# Minibinder mutations against a Thermodesulfobacteriota histidine kinase

The target was a histidine kinase from Thermodesulfobacteriota, possibly a single domain of it.

Target sequence: MDLFQLREQFSRDGILMCFNGPFSHSIIEEIGIAIRNHLAAENIARMAVQDVFAVYIEMTQNARNYLTRRDISPAEAGSATIVIARRDEFYSVTSGNVILNDDVEQLRTRIDHIKAQAPDELKKLIRQQLRAEVQPGAMGAGIGLMEMAKRASGRLEYSVRPVDGRHSFFTLTAHI

Starting minibinder sequence: MEEIKKELKKALKGSYLDFKEVLFKLAVKAYKEGNEKALDALDDFVVNMQPGKDELKKQIDKLN

Predicted structure:
């Protein structure tokens, strides 16, 4: 890898931050502080800073929770990746992690359903999911995707790329 | 409700991740106790939450 070429790619894509590694509680926190401080220093709208930060938190929590729940070690499937970029007056937050092939269709269906919802319907879905999540034995997906969709005004994009017979690489991007 | 506000104000001194964990634990407790008023208030809190400490403090103060 040529570091100069990587730097030029970062510049072309407007990449502000890229992290590739295991998402521990402390790493998520420390990177979150740096993101918030950096964006606040750019005199961008305070609400946009808060939306980027909130989406970053939800994406990293989703990746961490999924990898843990499916017992996918960092050594087995590598790491999760997060990228924050800016183009013009908009931000993007992108996460990537390995998922099991068995989970791909359910994930597509869930994201497509969430993307189709109007903002007021997303708030109702969040309330419903919270009530499900507080019940004993809850194994739900949490509210992270709905929270991301709400803050991105439904501008979520995803892709699924096959890696091997058990794994695919899932990418999620929120445009803020 | 006063106990919930006290716990959330205490959690506000920590990270946003820690605050979210406390908030969820309070919702679980309210469910186990059959406290529907607290659950409704916490649902509304989550739906309208912003991660800034000033915004969270104001939102906590408005809990009834």
């Amino acid at each position: 890898m040529d570091l100069f070429q990587l730097r030029e790619q970062f510049s072309r894509d407007g990449i502000l931050m890229c992290f590739n590694g295991p998402f521990s509680h402390s790493i998520i926190e420390e990177i979150g502080i740096a993101i918030r401080n950096h964006l606040a220093a750019e005199n961008i709208a305070r609400m946009a800073v808060q939306d980027v930060f909130a989406v970053y938190i939800e994406m990293t929590q989703n990746a961490r929770n999924y990898l843990t729940r499916r017992d996918i070690s960092p050594a087995e499937a590598g790491s999760a990746t997060i990228v924050i970029a800016r183009r013009d007056e908009f931000y993007s937050v992108t996460s990537g992690n390995v998922i099991l092939n068995d989970d791909v269709e359910q994930l597509r269906t869930r994201i497509d359903h969430i993307k189709a919802q109007a903002p007021d319907e997303l708030k109702k879905l969040i309330r419903q999911q919270l009530r499900a999540e507080v019940q004993p034995g809850a194994m739900g997906a949490g509210i992270g995707l709905m929270e991301m969709a709400k803050r991105a005004s439904g501008r979520l994009e995803y892709s699924v790329r096959p890696v091997d017979g058990r794994h695919s690489f899932f990418t999620l991007t929120a445009h803020i | 409700m006063e106990e919930i506000k006290k716990e959330l104000k205490k959690a506000l001194k920590g990270s946003y991740l820690d605050f979210k964990e406390v908030l969820f634990k309070l919702a679980v407790k309210a469910y186990k106790e059959g406290n529907e008023k607290a659950l409704d208030a916490l649902d509304d809190f989550v739906v309208n939450m912003q991660p800034g400490k000033d915004e969270l403090k104001k939102q906590i103060d408005k809990l009834n």

All structures and binding outcomes described here were computed, and none was measured in an experiment.

## Step 1: V46L

The binder mutation V46L ranked worse than the starting design, which remained the baseline. Val46, in the binder's third helix, had rested against target Leu130. Leucine kept that contact and also reached target Ile126 and Ile143, while binder Phe24 met Leu130. These added hydrophobic contacts did not explain the loss, though the larger side chain may have fitted the space less comfortably.

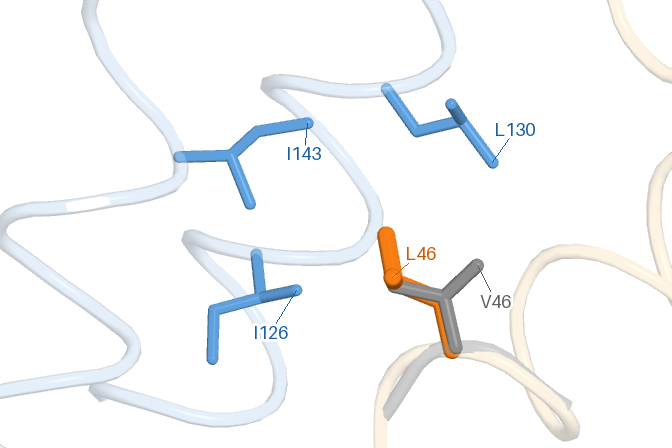
V46L, with the old side chain in gray, the new one in orange, and target Ile126, Leu130 and Ile143 in blue. The close-ups each come from a single predicted structure, whose polar contacts are dashed; the text goes by what most predictions agree on, which may be fewer bonds.

## Step 2: Y16L + D40E + V46W

Computed binding went down sharply with Y16L + D40E + V46W. In the baseline, binder Tyr16 lay against target Phe53 and Ile57, binder Asp40 formed a salt bridge with target Arg131, and binder Val46 touched target Leu130. The variant could not be placed reliably on the target. Losing the aromatic ring at position 16 or crowding position 46 was a plausible cause, but neither mutation was tried alone.

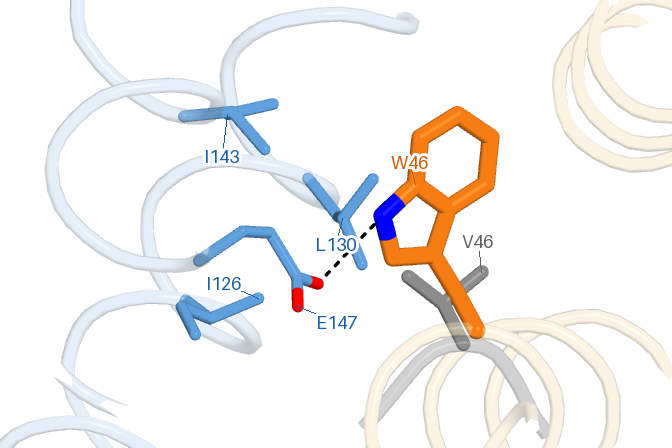
V46W beside target Ile126, Leu130, Ile143 and Glu147.

## Step 3: P51Q

P51Q alone caused a large decrease in predicted affinity. Pro51, in the loop after the binder's third helix, had sat against target Gln50 and Phe53, and with glutamine there was no dependable model of the complex. Proline restricts the backbone and offers a compact nonpolar ring, so a flexible polar replacement may have cost both the loop's shape and its fit.

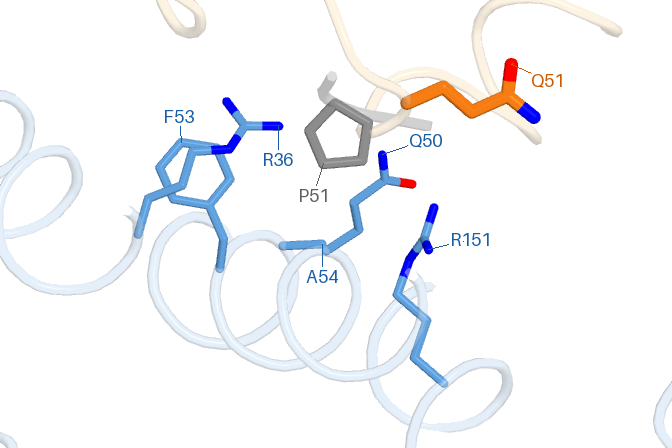
P51Q among target Arg36, Gln50, Phe53, Ala54 and Arg151.

## Step 4: D18Y + Y31T + D44Y

The combination D18Y + Y31T + D44Y ranked far worse than the baseline. Binder Asp18 had hydrogen-bonded to target His25, although it lay near the like charge of target Glu29. Binder Tyr31 had covered target Val134 and Gln135, and binder Asp44 had paired with target Arg127. The variant's position was too uncertain to read new contacts, and the loss could not be assigned to any one mutation.

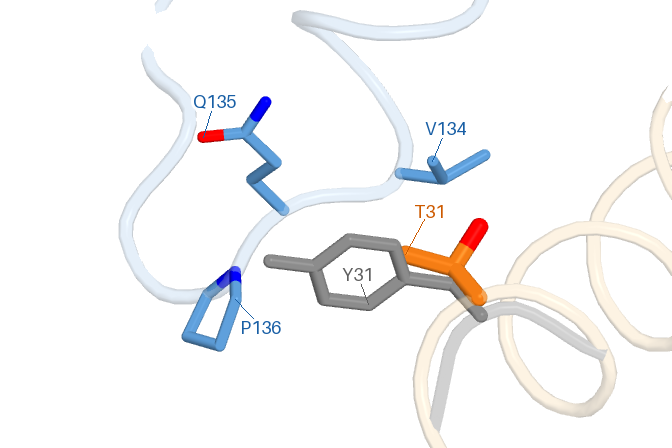
Y31T laid onto the earlier design's pose, with target Val134, Gln135 and Pro136.

## Step 5: L17F + L39Y + E55D

L17F + L39Y + E55D was expected to hurt binding greatly. Leu17, in the binder's second helix, had nestled among target His25, Ile28, Glu29, Ile57 and Gln61. Phenylalanine retained only His25 and Gln61, suggesting that the ring fitted this site poorly.

Binder Tyr39 added target Leu130 to the Arg131 contact that leucine had made, and binder Asp55 kept the hydrogen bond to target Gln50 while gaining a salt bridge to target Arg46. However, binder Glu36, Asp40 and Asp43 all lost their salt bridges to target Arg131, with Asp43 turning to target Arg127. Either disruption could have outweighed the gains.

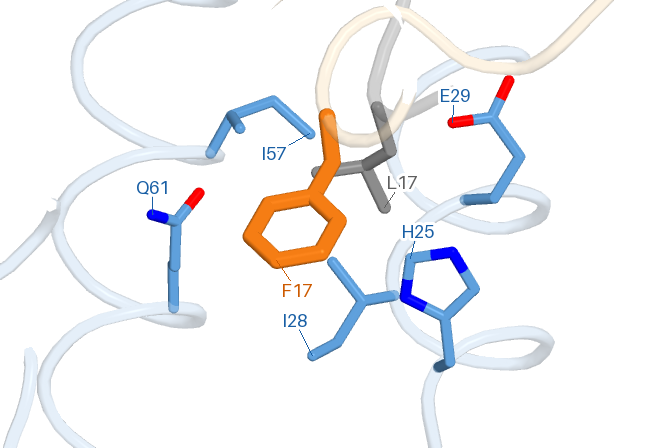
L17F with target His25, Ile28, Glu29, Ile57 and Gln61.

## Step 6: L17I

Predicted affinity was essentially unchanged by L17I, so the baseline kept leucine. Isoleucine preserved the contacts with target His25, Ile28, Ile57 and Gln61 but not Glu29, and binder Phe24 gained contact with target Leu130. The site appeared to accept either branching pattern in an aliphatic side chain of this size.

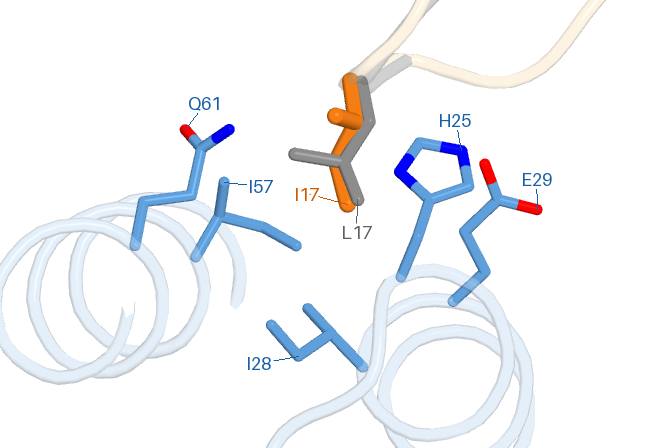
L17I with target His25, Ile28, Glu29, Ile57 and Gln61.

## Step 7: E21A + D40E + D43E

E21A + D40E + D43E ranked better and became the baseline. Binder position 21, in the second helix, had no consistent target contact before or after. In the binder's third helix, Glu40 only grazed target Arg131, where aspartate had formed a salt bridge. Binder Glu43 kept its position's salt bridge to Arg131, but its side chain now leaned on target Leu130 instead.

Elsewhere, binder Phe24 gained contact with target Leu130, and binder Leu17 lost contact with target Glu29. The longer acid at position 43 may have usefully combined charge pairing with nonpolar contact, but this step did not isolate its effect.

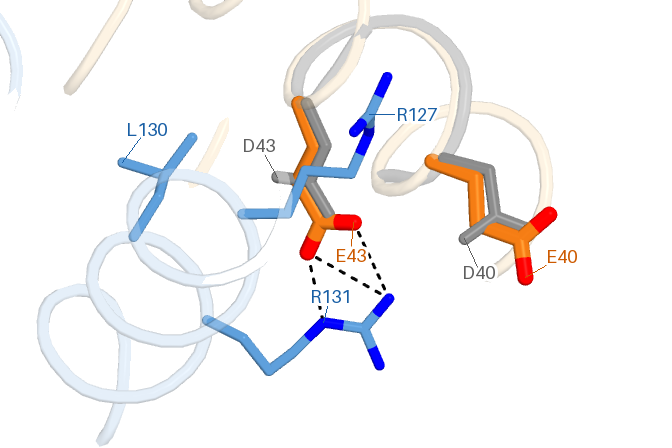
D43E and D40E near target Arg127, Leu130 and Arg131.

## Step 8: Q50N

With Q50N, computed binding stayed about level, and the mutation was not kept. Gln50 in the binder's loop had touched target Met47 and hydrogen-bonded to target Arg151. The shorter asparagine kept the hydrogen bond and lost Met47, while binder Pro51 picked up target Ala54. The Met47 contact was apparently either minor or compensated.

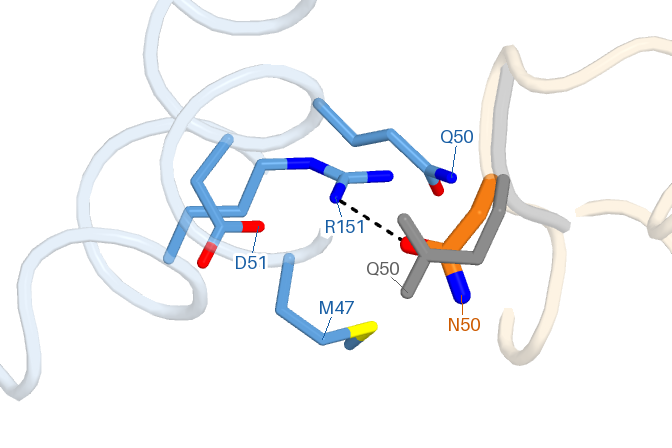
Binder Q50N with target Met47, Gln50, Asp51 and Arg151.

## Step 9: E40D

The reversion E40D ranked about the same, leaving Glu40 in the baseline. Aspartate restored the salt bridge to target Arg131, and binder Pro51 again reached target Ala54. That bridge seemed to add little, perhaps because binder Glu36 and Glu43 already paired with the same arginine. The gain in step 7 therefore probably came from D43E, E21A or both.

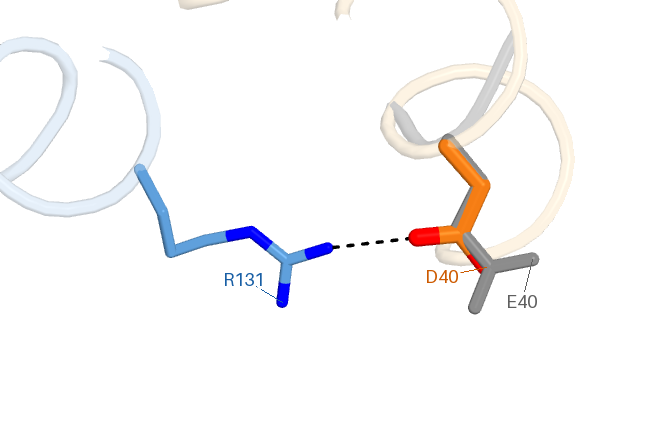
E40D next to target Arg131.

## Step 10: A27R

Predicted affinity increased with A27R, which was carried into the baseline. Ala27, in the binder's second helix, had only brushed target Val134. Arginine extended along target Leu130, Glu133 and Val134, forming a salt bridge with Glu133 and a hydrogen bond to the Leu130 backbone. Its nonpolar stem and charged tip probably suited this mixed hydrophobic and acidic patch.

Binder Pro51 and Gly52 also gained backbone hydrogen bonds to target Arg36 and Gln50, respectively. In exchange, binder Asp18 lost its hydrogen bond to target His25, and binder Phe24 lost contact with target Leu130 and Val134.

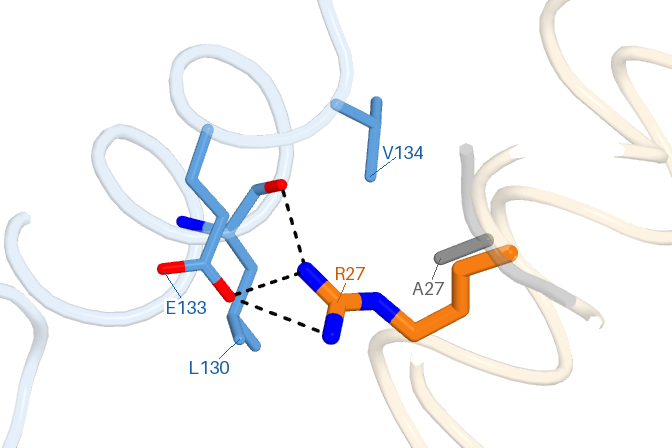
A27R alongside target Leu130, Glu133 and Val134.

## Step 11: F24Y + E43K + E55I

F24Y + E43K + E55I ranked far below the new baseline. Binder Phe24 had touched target Glu133, binder Glu43 had paired with target Arg131, and Glu55 in the binder's fourth helix had bonded to target Arg46 and Gln50. No trustworthy bound arrangement emerged. Removing acids that faced arginines, and making one of them positive, was a likely cause, although the added hydroxyl at position 24 could also have contributed.

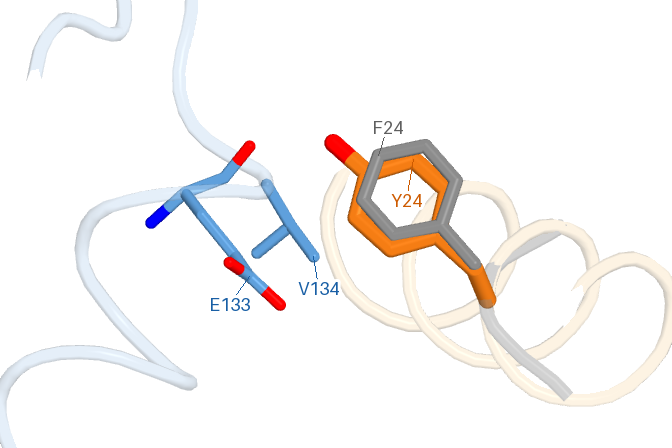
F24Y superimposed on the earlier design's pose, with target Glu133 and Val134.

## Step 12: D18K + R27F + E43I

Computed binding fell steeply for D18K + R27F + E43I. Binder Lys18 removed the like-charge pairing with target Glu29 but found no steady partner. Binder Phe27 still touched target Leu130 and Val134, without arginine's salt bridge or hydrogen bond. Binder Ile43 lay against target Arg127, Leu130 and Arg131 but could not pair with a charge.

Binder Glu40 gained a salt bridge to target Arg131, while binder Phe24, Val28 and Leu39 lost their contacts with target Glu133, Val134 and Arg131, respectively. Taken together, the changes suggested that hydrophobic contact was a poor substitute for charge pairing here.

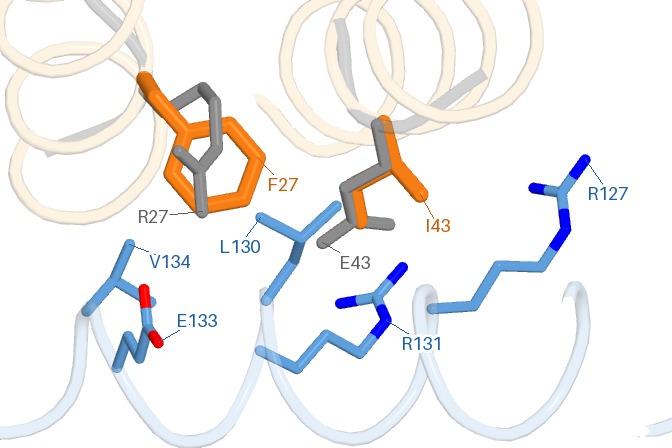
R27F and E43I with target Arg127, Leu130, Arg131, Glu133 and Val134.

## Step 13: E40R + V47T + G52L

A large decrease in predicted affinity followed E40R + V47T + G52L. Binder Glu40 had been near target Arg131. Binder Val47 had lain against target Lys123 and Arg127, with a backbone hydrogen bond to target Lys150, and the backbone of binder Gly52 had bonded to target Gln50. The variant had no reliable placement, so charge repulsion at position 40, added polarity at 47 and loop strain at 52 all remained possible causes.

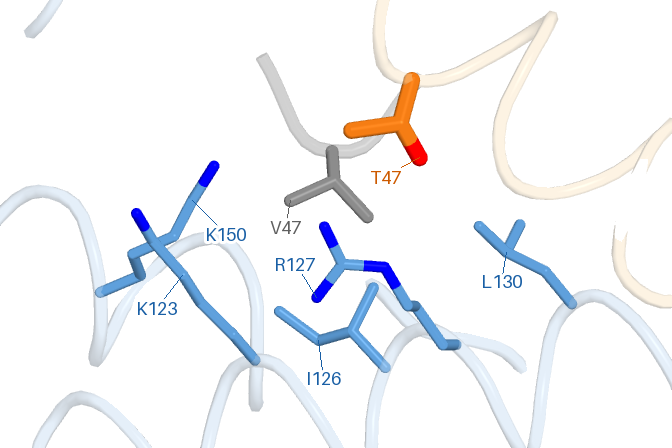
V47T laid onto the earlier design's pose, with target Lys123, Ile126, Arg127, Leu130 and Lys150.

## Step 14: Y16F + E40R + D44T

Y16F + E40R + D44T was expected to hurt severely. Phenylalanine retained the ring that binder Tyr16 had placed against target Phe53 and Ile57, dropping only the hydroxyl. The other mutations put a positive charge near target Arg131 and removed the acid paired with target Arg127. An electrostatic mismatch was plausible, but the modelled complex was too uncertain to confirm it.

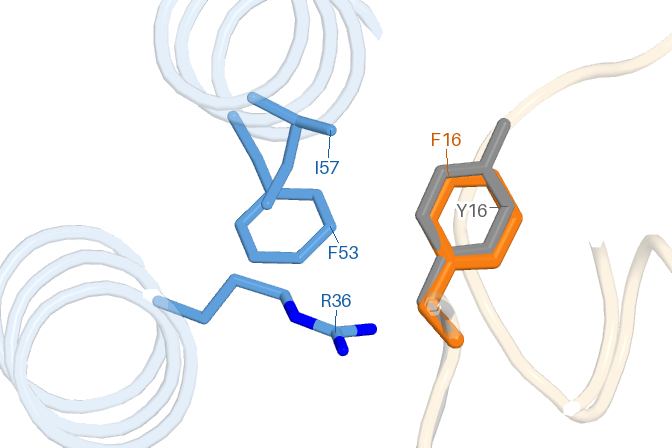
Y16F overlaid on the earlier design's pose, with target Arg36, Phe53 and Ile57.

## Step 15: Y31E + E43D + V47S

The variant Y31E + E43D + V47S ranked much worse. Binder Tyr31 had covered target Val134, Gln135 and Pro136, and binder Val47 had met target Lys123 and Arg127. New contacts could not be established. Because aspartate at binder position 43 had paired with target Arg131 in the starting design, the loss of nonpolar surface at positions 31 and 47 seemed the likelier explanation for so large a drop.

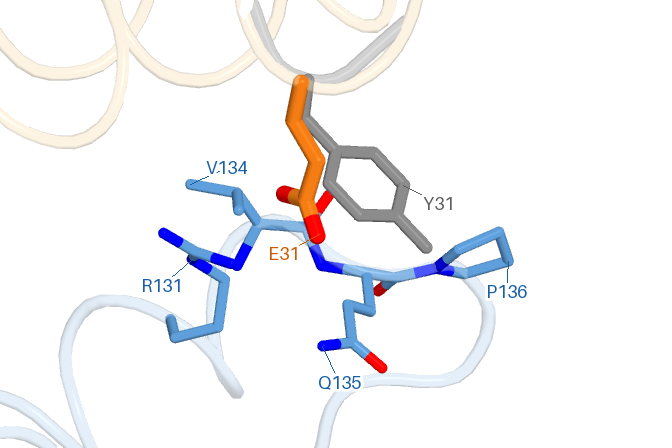
Y31E placed on the earlier design's pose, with target Arg131, Val134, Gln135 and Pro136.

## Step 16: V46D

On its own, V46D sent computed binding far down. Binder Val46 had made a hydrophobic contact with target Leu130, and the aspartate variant gave no convincing complex. Burying a charge beside leucine was probably costly. Together with step 1, this suggested that the position needed a side chain both nonpolar and small.

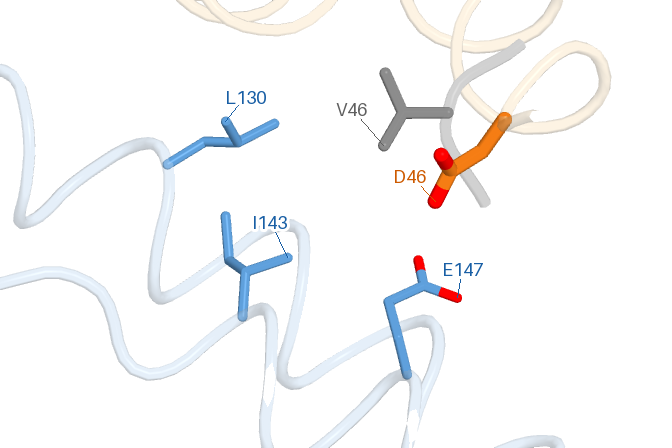
V46D near target Leu130, Ile143 and Glu147.

## Step 17: Y31L

Predicted affinity decreased with Y31L, and the baseline kept tyrosine. Leucine touched target Arg131 in place of Val134, Gln135 and Pro136. Binder Arg27 no longer lay against target Glu133 and Val134, binder Phe24 shifted from target Glu133 to Leu130 and Ile143, and binder Glu43 settled against target Arg131. The tyrosine ring may have helped hold this stretch of the target against the binder's second helix.

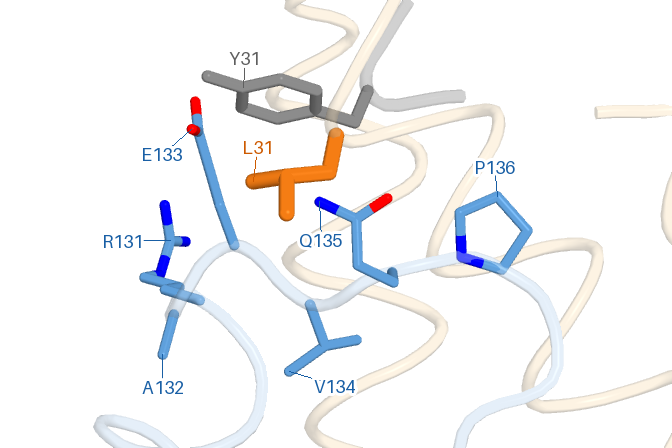
Y31L with target Arg131, Ala132, Glu133, Val134, Gln135 and Pro136.

## Final design

The best design overall was the baseline from step 10, carrying E21A + A27R + D40E + D43E. It ranked better than the start, and its interface was predicted with confidence.

Final sequence: MEEIKKELKKALKGSYLDFKAVLFKLRVKAYKEGNEKALEALEDFVVNMQPGKDELKKQIDKLN

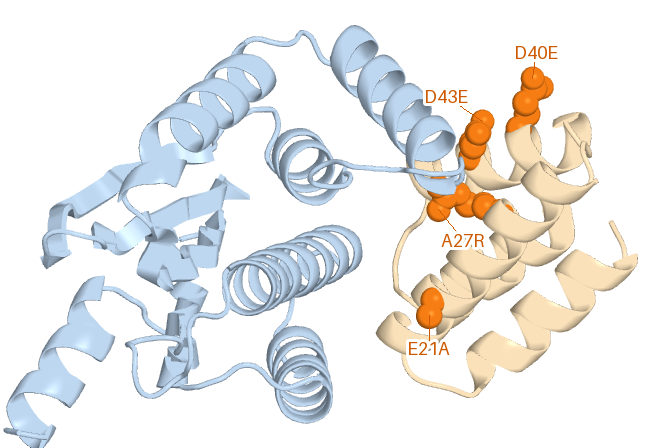
The whole final complex, with the target in pale blue, the binder in pale orange and the side chains that differ from the start as orange spheres.

## What the predictions favored

Around target Leu130 to Pro136, the predictions favored long side chains that combined charge pairing with nonpolar contact. Binder Arg27, facing target Glu133, was the only gain traced to a single mutation. The best design also presented acids to the target's arginines: binder Glu36 and Glu43 to Arg131, Asp44 to Arg127, and Glu55 to Arg46. Either acid served at binder position 40.

Hydrophobic positions appeared to depend on fit. On the binder, tyrosine was preferred to leucine at 31, valine to leucine or aspartate at 46, and proline to glutamine at 51. Position 17 accepted leucine or isoleucine, and the polar position 50 accepted either amide. Binder Tyr16 and Val47 also carried contacts, but were only changed alongside other residues.

The predictions argued most directly against enlarging or charging binder position 46 and against replacing Tyr31 or Pro51. With less certainty, because the evidence came from combined mutations, they also disfavored positive charge at binder positions 40 and 43, loss of the acid at 43 or 44, an aromatic ring at 17 or 27, and polar side chains at 47.